# Nanobody edits against a DUF4258 domain-containing protein

The nanobody covered a patch of a DUF4258 domain-containing protein from Bacillota, where partly nonpolar helices lay beside short strands and loops rich in glycine and asparagine. All structures and binding outcomes were computed by a prediction model, and none was measured.

Target: MWLENGTDTAGLNHIITEHADDFLNKGITQEQIPDYVMNALENGKIVGYQGRGTGRPIYEFTYNGEIHKVAITVGNNGFIVGANPK

Starting nanobody: DVQLVESGGGLVQAGGSLRVSCAASGRTSSIKIVGWFRQAPGKEREFVAAITWRNGLTYYADSVKGRFTISRDSAKNTVYLQMNSLKPEDTAVYYCAANERIGWIIGQTESKYKYWGQGTQVTVSS

Predicted starting complex, target first:
């Protein structure tokens, strides 16, 4: 058995496992997901929230010349917990 | 390249407040995140707080949460750490750090920061 993931990749693996098809339906390949999520966090603006309670922030940003939205959960400890395309 | 200069350190009584500053110069448009770290004598350097440059998201170590506030002034390319309710255990050299990417563990991992200041001493007397 191989211990291959550090803590800084655990959220990415979770996103891929849960949502790779959702991203692909929006034209974002599995290989693009890391850069897509990072661009949203680095350059995006929060335009809404998904779900109950405080909700998952929805980021609006430009990716490859087009406007995209993605909901991203970042935990209080700074870990990216999950993301789903909008 | 990016240069970072900390200022505002000094001696303060326990229970007091102090504000430290991190002024960025050079290719500052490339900065995506700024963090504060601290190192007490004989201890490893530890994460204190971070702020994302564009959208202002903030993250804090548990030991400072509720007492410290990180903020930015984008017009001055300066990040601040307001430290309230200071304790002797907050005594350390405080380092500002910056990076061109946020990273998957936002803000907390010192090895992810490319640019570092030289530090400013904060001393909290009992």
């Amino acid at each position: 058995m191989w211990l291959e993931n550090g803590t800084d990749t655990a959220g990415l693996n979770h996103i891929i496992t849960e949502h790779a098809d959702d991203f692909l339906n929006k034209g974002i390949t599995q290989e693009q997901i890391p850069d897509y999520v990072m661009n949203a966090l680095e350059n995006g603006k929060i335009v809404g929230y998904q779900g109950r309670g405080t909700g998952r922030p929805i980021y609006e940003f430009t990716y490859n010349g087009e406007i995209h939205k993605v909901a991203i959960t970042v935990g209080n400890n700074g870990f990216i917990v999950g993301a789903n395309p909008k | 390249d990016v240069q970072l200069v900390e200022s505002g350190g000094g001696l303060v009584q326990a229970g007091g407040s102090l504000r430290v500053s991190c002024a960025a110069s050079g290719r500052t448009s490339s900065i995506k995140i700024v963090g504060w770290f601290r190192q007490a004598p004989g201890k490893e350097r530890e994460f204190v707080a971070a702020i994302t440059w564009r959208n202002g998201l903030t993250y804090y170590a548990d030991s400072v949460k509720g007492r410290f506030t990180i903020s930015r002034d984008s017009a001055k390319n300066t990040v601040y750490l307001q430290m309230n309710s200071l304790k002797p255990e907050d005594t350390a050299v405080y380092y500002c750090a910056a990076n061109e990417r946020i990273g998957w563990i936002i803000g907390q991992t010192e090895s992810k920061y490319k640019y570092w200041g030289q530090g400013t001493q904060v001393t909290v007397s009992s």

Numbering is sequential along each chain, without an antibody scheme. Residues belong to the binder unless marked as the target's. Each mutant was built from, and compared with, the incumbent, the best design up to then.

## 1. G103F+I106T

In CDR3, G103 grazed target M38, while I106 rested on target V74 and G78 and shared a backbone hydrogen bond with the latter. The mutant was the weaker predicted binder. It could not be placed reliably on the target, so contacts offered no explanation.

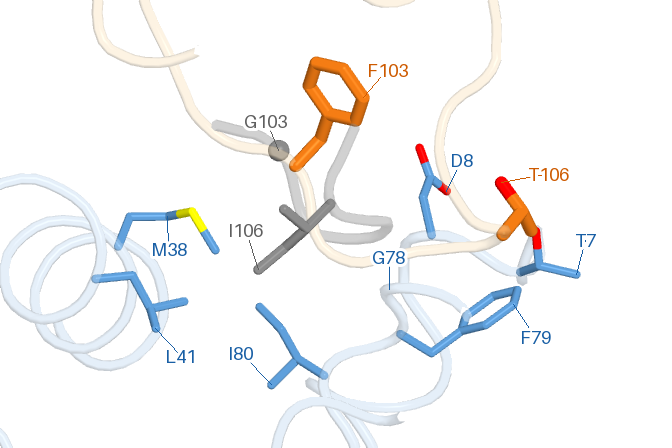
G103F+I106T overlaid on the incumbent's pose near target M38 and G78, with old side chains gray, new ones orange and target residues blue. Dashes in these pictures mark polar contacts in a single prediction; a bond that most other predictions lack is treated as absent in the text.

## 2. G56E+I105P

G56 in CDR2 had no lasting contact, and I105 in CDR3 lay against target T7, D8 and F79. Predicted binding rose, and the mutant became the incumbent. E56 stayed clear of the target, while P105 met target G78 and F79. Proline may have stiffened the loop favorably, although the edits were not separated.

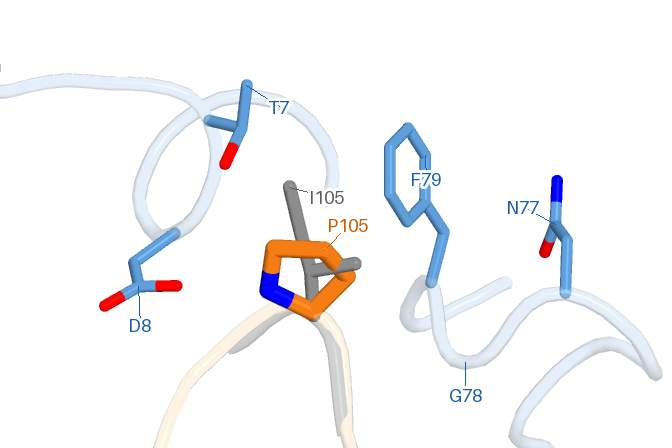
I105P near target T7, D8, G78 and F79.

## 3. G103S

G103 lay at the fringe of target M38. The mutant showed a gain in predicted affinity and was carried forward. Serine touched that methionine just as lightly, so contacts did not explain the gain. A small side chain may have limited glycine's flexibility without crowding the site.

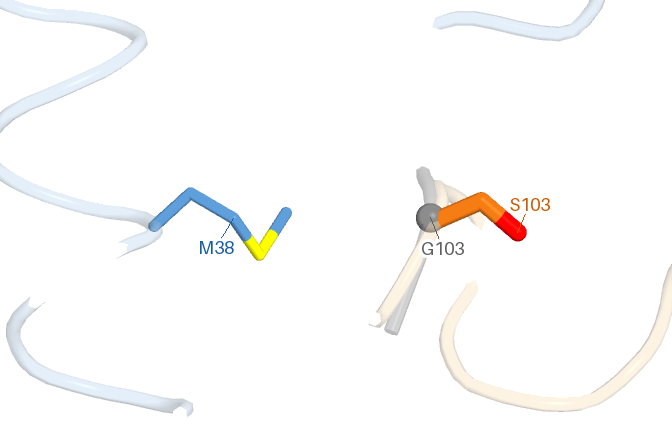
G103S beside target M38.

## 4. R54I+Q108R

R54 in CDR2 lay against target N43 and G44, hydrogen-bonding to the asparagine's backbone, and Q108 in CDR3 bonded to the backbone of target N77. The mutant was the stronger predicted binder and became the incumbent. I54 rested on target E42 and N43. R108 lay along target N77 and bonded to the backbones of target N76 and N77, a reach that may have contributed.

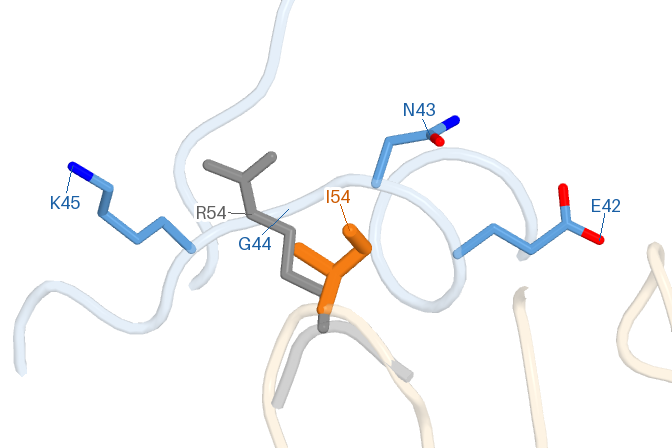
R54I near target E42, N43, G44 and K45.

## 5. W104L+I106Q

W104 in CDR3 filled a largely nonpolar site including target M38, L41, V74, F79 and I80, and I106 touched target V74 and G78. Predicted binding dropped sharply. L104 reached only target L12, M38 and I80, whereas Q106 kept isoleucine's contacts. Poorer filling or a polar amide against valine could have been responsible.

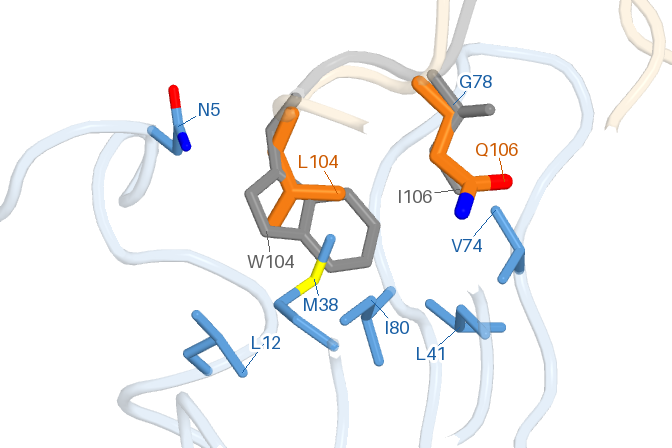
W104L+I106Q near target L12, M38, V74, G78 and I80.

## 6. I54R+W104I

I54 touched target E42 and N43, and W104 occupied the nonpolar site. Predicted affinity was essentially unchanged, and the incumbent stayed. R54 regained its bond to the target N43 backbone, and I104 met target D8, M38, F79 and I80. Tryptophan thus appeared replaceable, at least alongside R54.

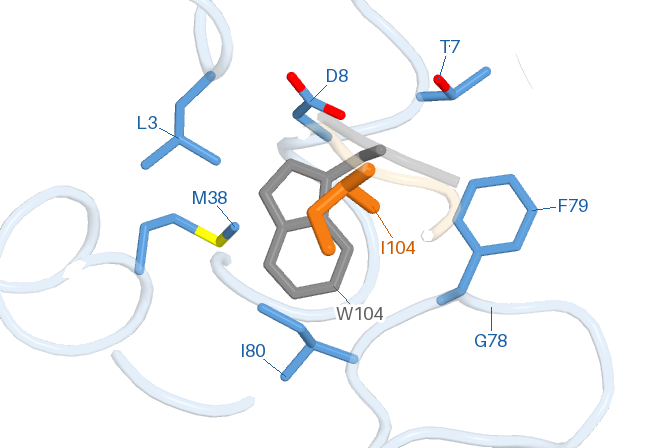
W104I near target D8, M38, F79 and I80.

## 7. I54L+N55Q

I54 lay on target E42 and N43, while N55 hydrogen-bonded to the backbones of target L41 and G44. The mutant was predicted to bind more weakly. L54 lost target E42, and Q55 kept asparagine's contacts. The longer, more flexible glutamine may have made the same bonds at greater cost.

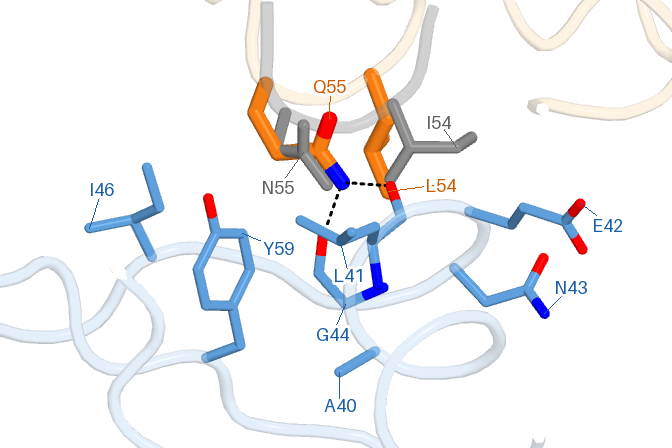
I54L+N55Q near target L41 to G44, I46 and Y59.

## 8. W104T+P105Y

W104 sat in the nonpolar site, with P105 against target G78 and F79. Modelled binding fell steeply. T104 hydrogen-bonded to target D8 but lost target M38, L41, V74 and F79, while Y105 lay on target N77 and F79. The polar bonds may have been poor compensation for lost nonpolar burial.

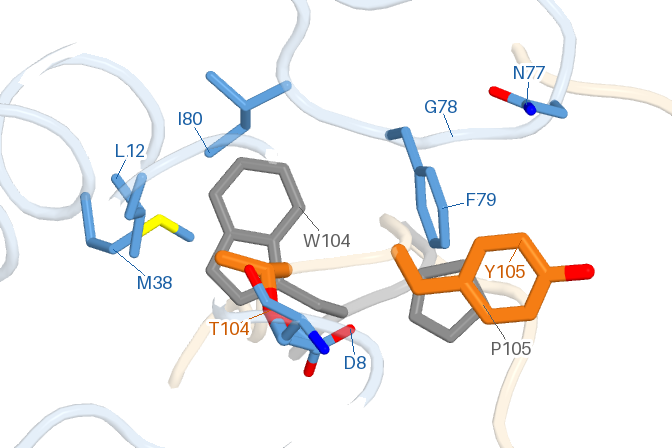
W104T+P105Y near target D8, L12, N77, F79 and I80.

## 9. I54F+T109V

I54 contacted target E42 and N43, and T109 in CDR3 brushed target N5. The mutant showed no real change in predicted affinity and was not retained. F54 spread over target N43, G44 and K45, and V109 settled against target N5. Both positions seemed tolerant of different side chains.

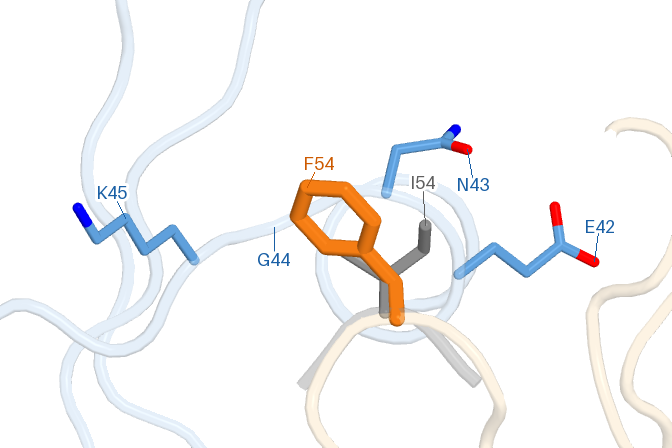
I54F near target E42, N43, G44 and K45.

## 10. L57V+I102V

L57 in CDR2 touched target Y59. I102 in CDR3 lay on target M38 and E42, its backbone bonded to the glutamate. The mutant was a much weaker predicted binder. V57 met target I46 instead, and V102 kept isoleucine's partners. Shortening both side chains probably loosened the fit.

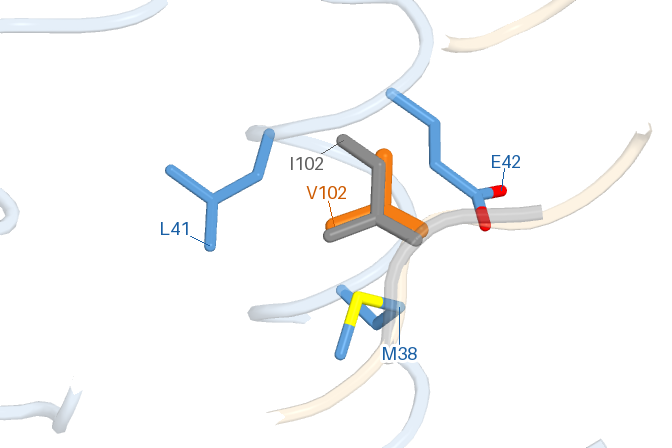
I102V near target M38, L41 and E42.

## 11. L57W+I106T

L57 rested on target Y59, and I106 on target V74 and G78. Predicted binding declined sharply. W57 reached target I46 and P57 and hydrogen-bonded to target Y59, while T106 bonded to target G78 but lost target V74. Either added bulk at 57 or polarity at 106 could have outweighed these bonds.

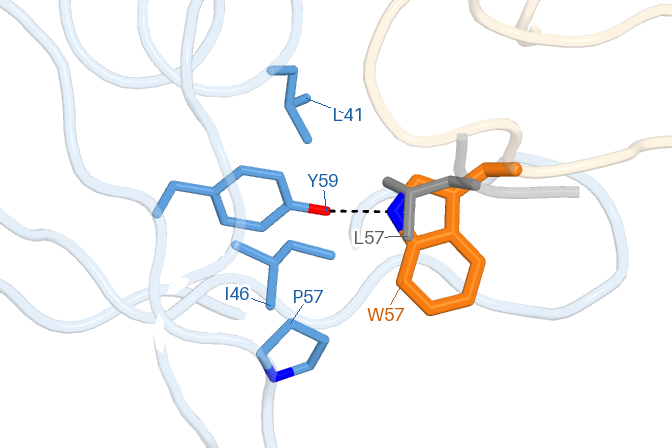
L57W near target I46, P57 and Y59.

## 12. R101S+R108S

R101 in CDR3 formed a salt bridge with target E42, and R108 bonded to the backbones of target N76 and N77. The mutant showed a large loss of predicted affinity. S101 hardly reached the glutamate, and S108 held no contact. Serine, short and uncharged, apparently could not substitute at one or both sites.

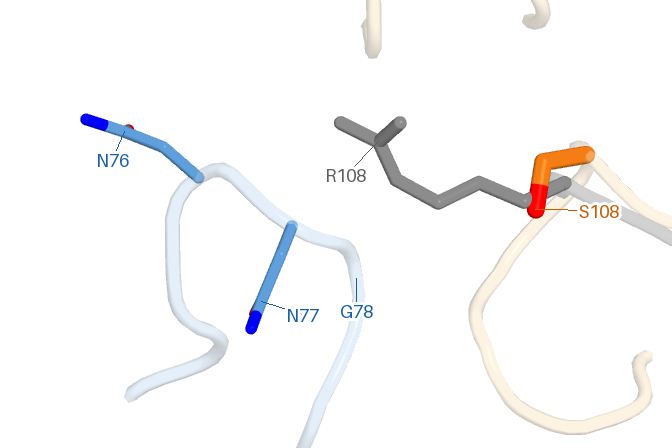
R108S near target N76, N77 and G78.

## 13. P105Y+R108M

P105 touched target G78 and F79, and R108 engaged the adjoining target backbone. The mutant was predicted to be far weaker. Y105 lay on target D8 and F79, while M108 touched target N77 without hydrogen bonds. Losing arginine's donors or proline's rigidity may have loosened the hold on this loop.

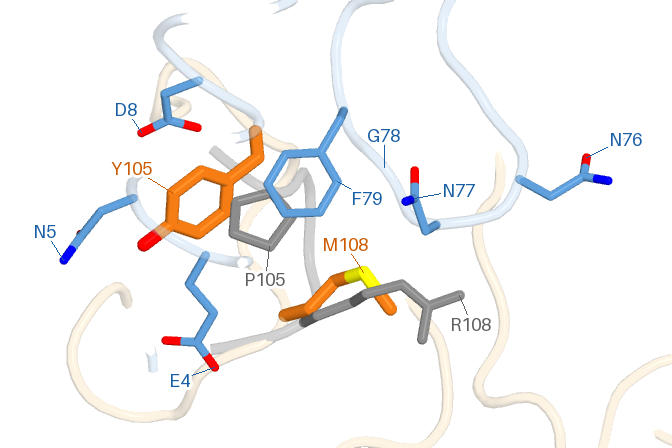
P105Y+R108M near target D8, N76, N77 and F79.

## 14. S103N

S103 made only glancing contact with target G6. Predicted binding dropped. N103 found no stable partner, leaving the cause unclear, though the result suggested that this position suited a smaller side chain.

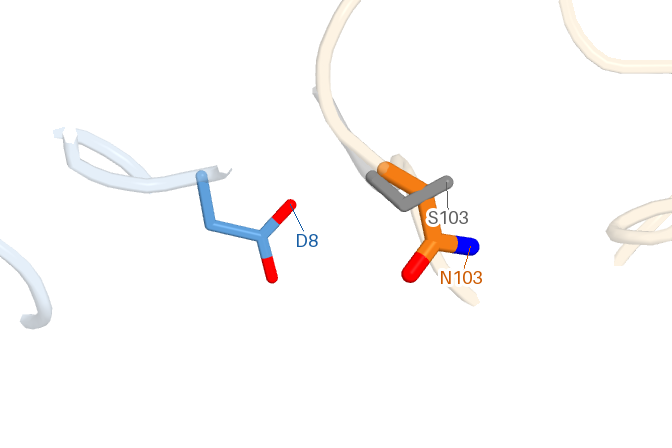
S103N near target D8.

## 15. L57P+P105Y

L57 lay on target Y59, and P105 on target G78 and F79. The mutant lost much of its predicted affinity. P57 fell out of contact, whereas Y105 met target T7, D8 and F79. Proline may have distorted CDR2, but P105Y had also accompanied large losses in mutants 8 and 13.

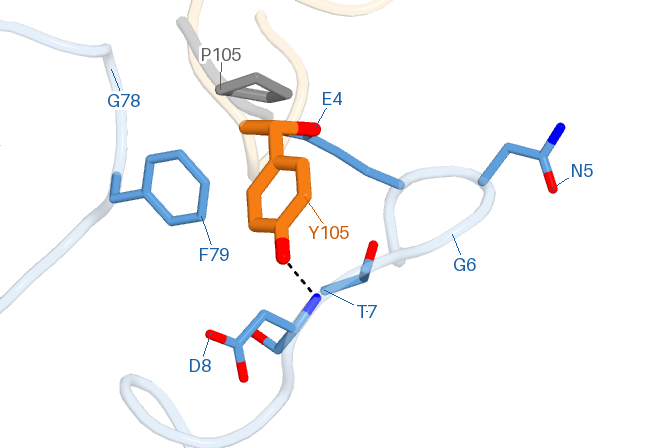
P105Y near target T7, D8 and F79.

## 16. I102F+T109P

I102 contacted target M38 and E42, and T109 grazed target N5. The mutant was the stronger predicted binder and became the incumbent. F102 kept the backbone bond to target E42 and added contact with target L41, while P109 stayed off the target. The aromatic ring plausibly covered the helix more fully.

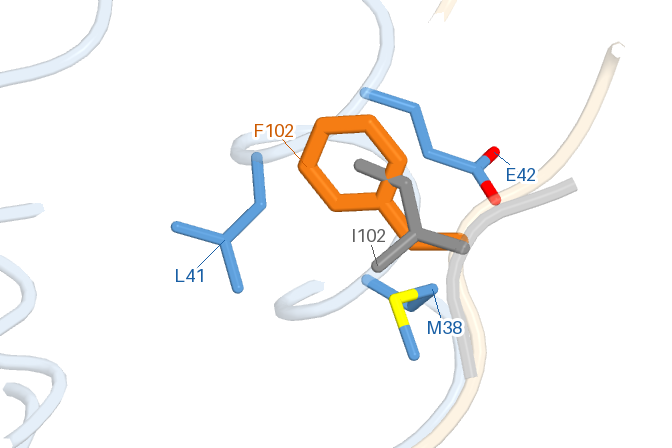
I102F near target M38, L41 and E42.

## 17. Y59R+R101K

The binder's Y59, in CDR2, rested on target V74 and G78, and R101 paired with target E42. Modelled binding fell sharply. R59 hydrogen-bonded to the backbones of target V74 and G75, but K101 lost the salt bridge despite its positive charge. Arginine's geometry at 101, the ring at 59, or both probably mattered.

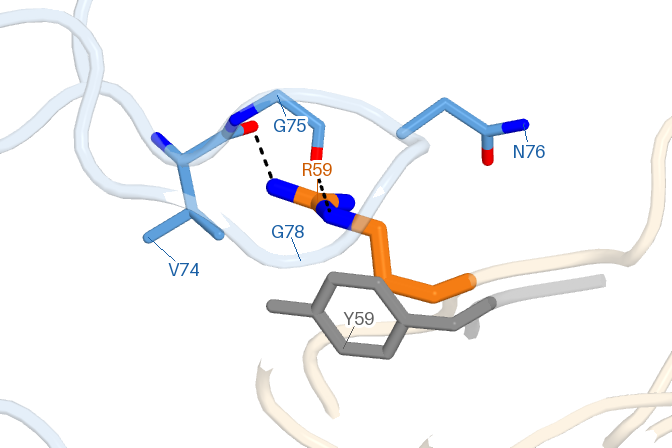
Y59R near target V74, G75, N76 and G78.

## 18. R101D+P105T

R101 bridged to target E42, and P105 touched target G78 and F79. The mutant showed a large loss of predicted affinity. No dependable pose emerged, but repulsion between D101 and target E42 was a plausible cause.

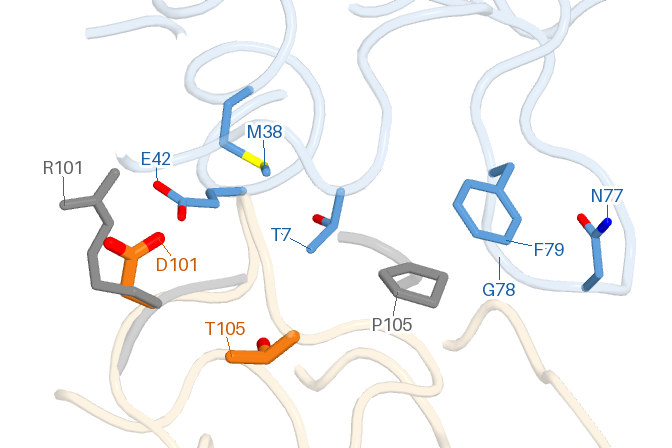
R101D+P105T overlaid on the incumbent's pose near target E42, G78 and F79.

## 19. F102I

F102 covered target M38, L41 and E42. The mutant was the weaker predicted binder. I102 touched the same residues, so the ring's advantage probably lay in its broader surface. This single reversion supported a contribution from F102 in mutant 16.

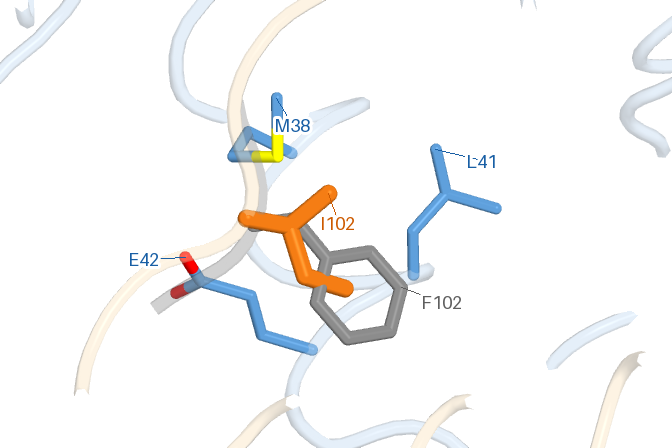
F102I near target M38, L41 and E42.

## Best design and target preferences

Mutant 16 was best overall and was predicted to bind far better than the start, with a confidently modelled interface. It carried R54I+G56E+I102F+G103S+I105P+Q108R+T109P.

Final nanobody: DVQLVESGGGLVQAGGSLRVSCAASGRTSSIKIVGWFRQAPGKEREFVAAITWINELTYYADSVKGRFTISRDSAKNTVYLQMNSLKPEDTAVYYCAANERFSWPIGRPESKYKYWGQGTQVTVSS

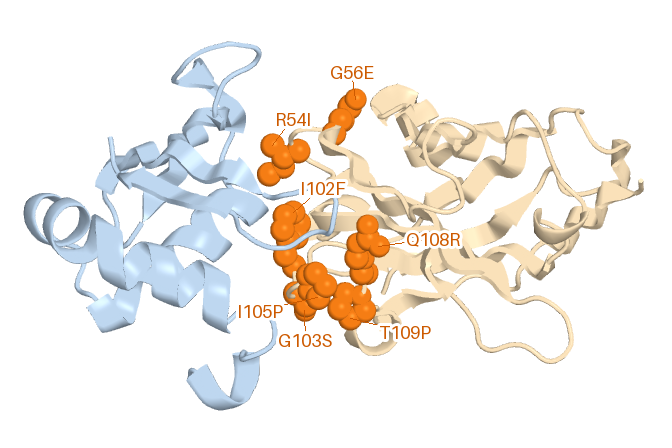
The final complex, with the target pale blue, the binder pale orange and side chains differing from the start as orange spheres.

The predictions favored a nonpolar CDR3 center flanked by arginines. F102 covered the target helix at M38, L41 and E42, W104 filled the site around target M38 and I80, and P105 and I106 lay along target G78. R101 paired with target E42, while R108 bonded to the backbone of target N76 and N77. In CDR2, N55 bonded to the target backbone, with L57 and Y59 resting on target I46 and V74, respectively. Positions 54 and 109 appeared more permissive.

Only the preferences for phenylalanine at 102 and serine at 103 were isolated by single edits. The paired edits argued, less firmly, against replacing either flanking arginine or L57, and against tyrosine at 105, polar side chains at 104 or 106, and shrinking 102. Extra hydrogen bonds were not predicted to rescue mutants that gave up nonpolar contact or the salt bridge to target E42.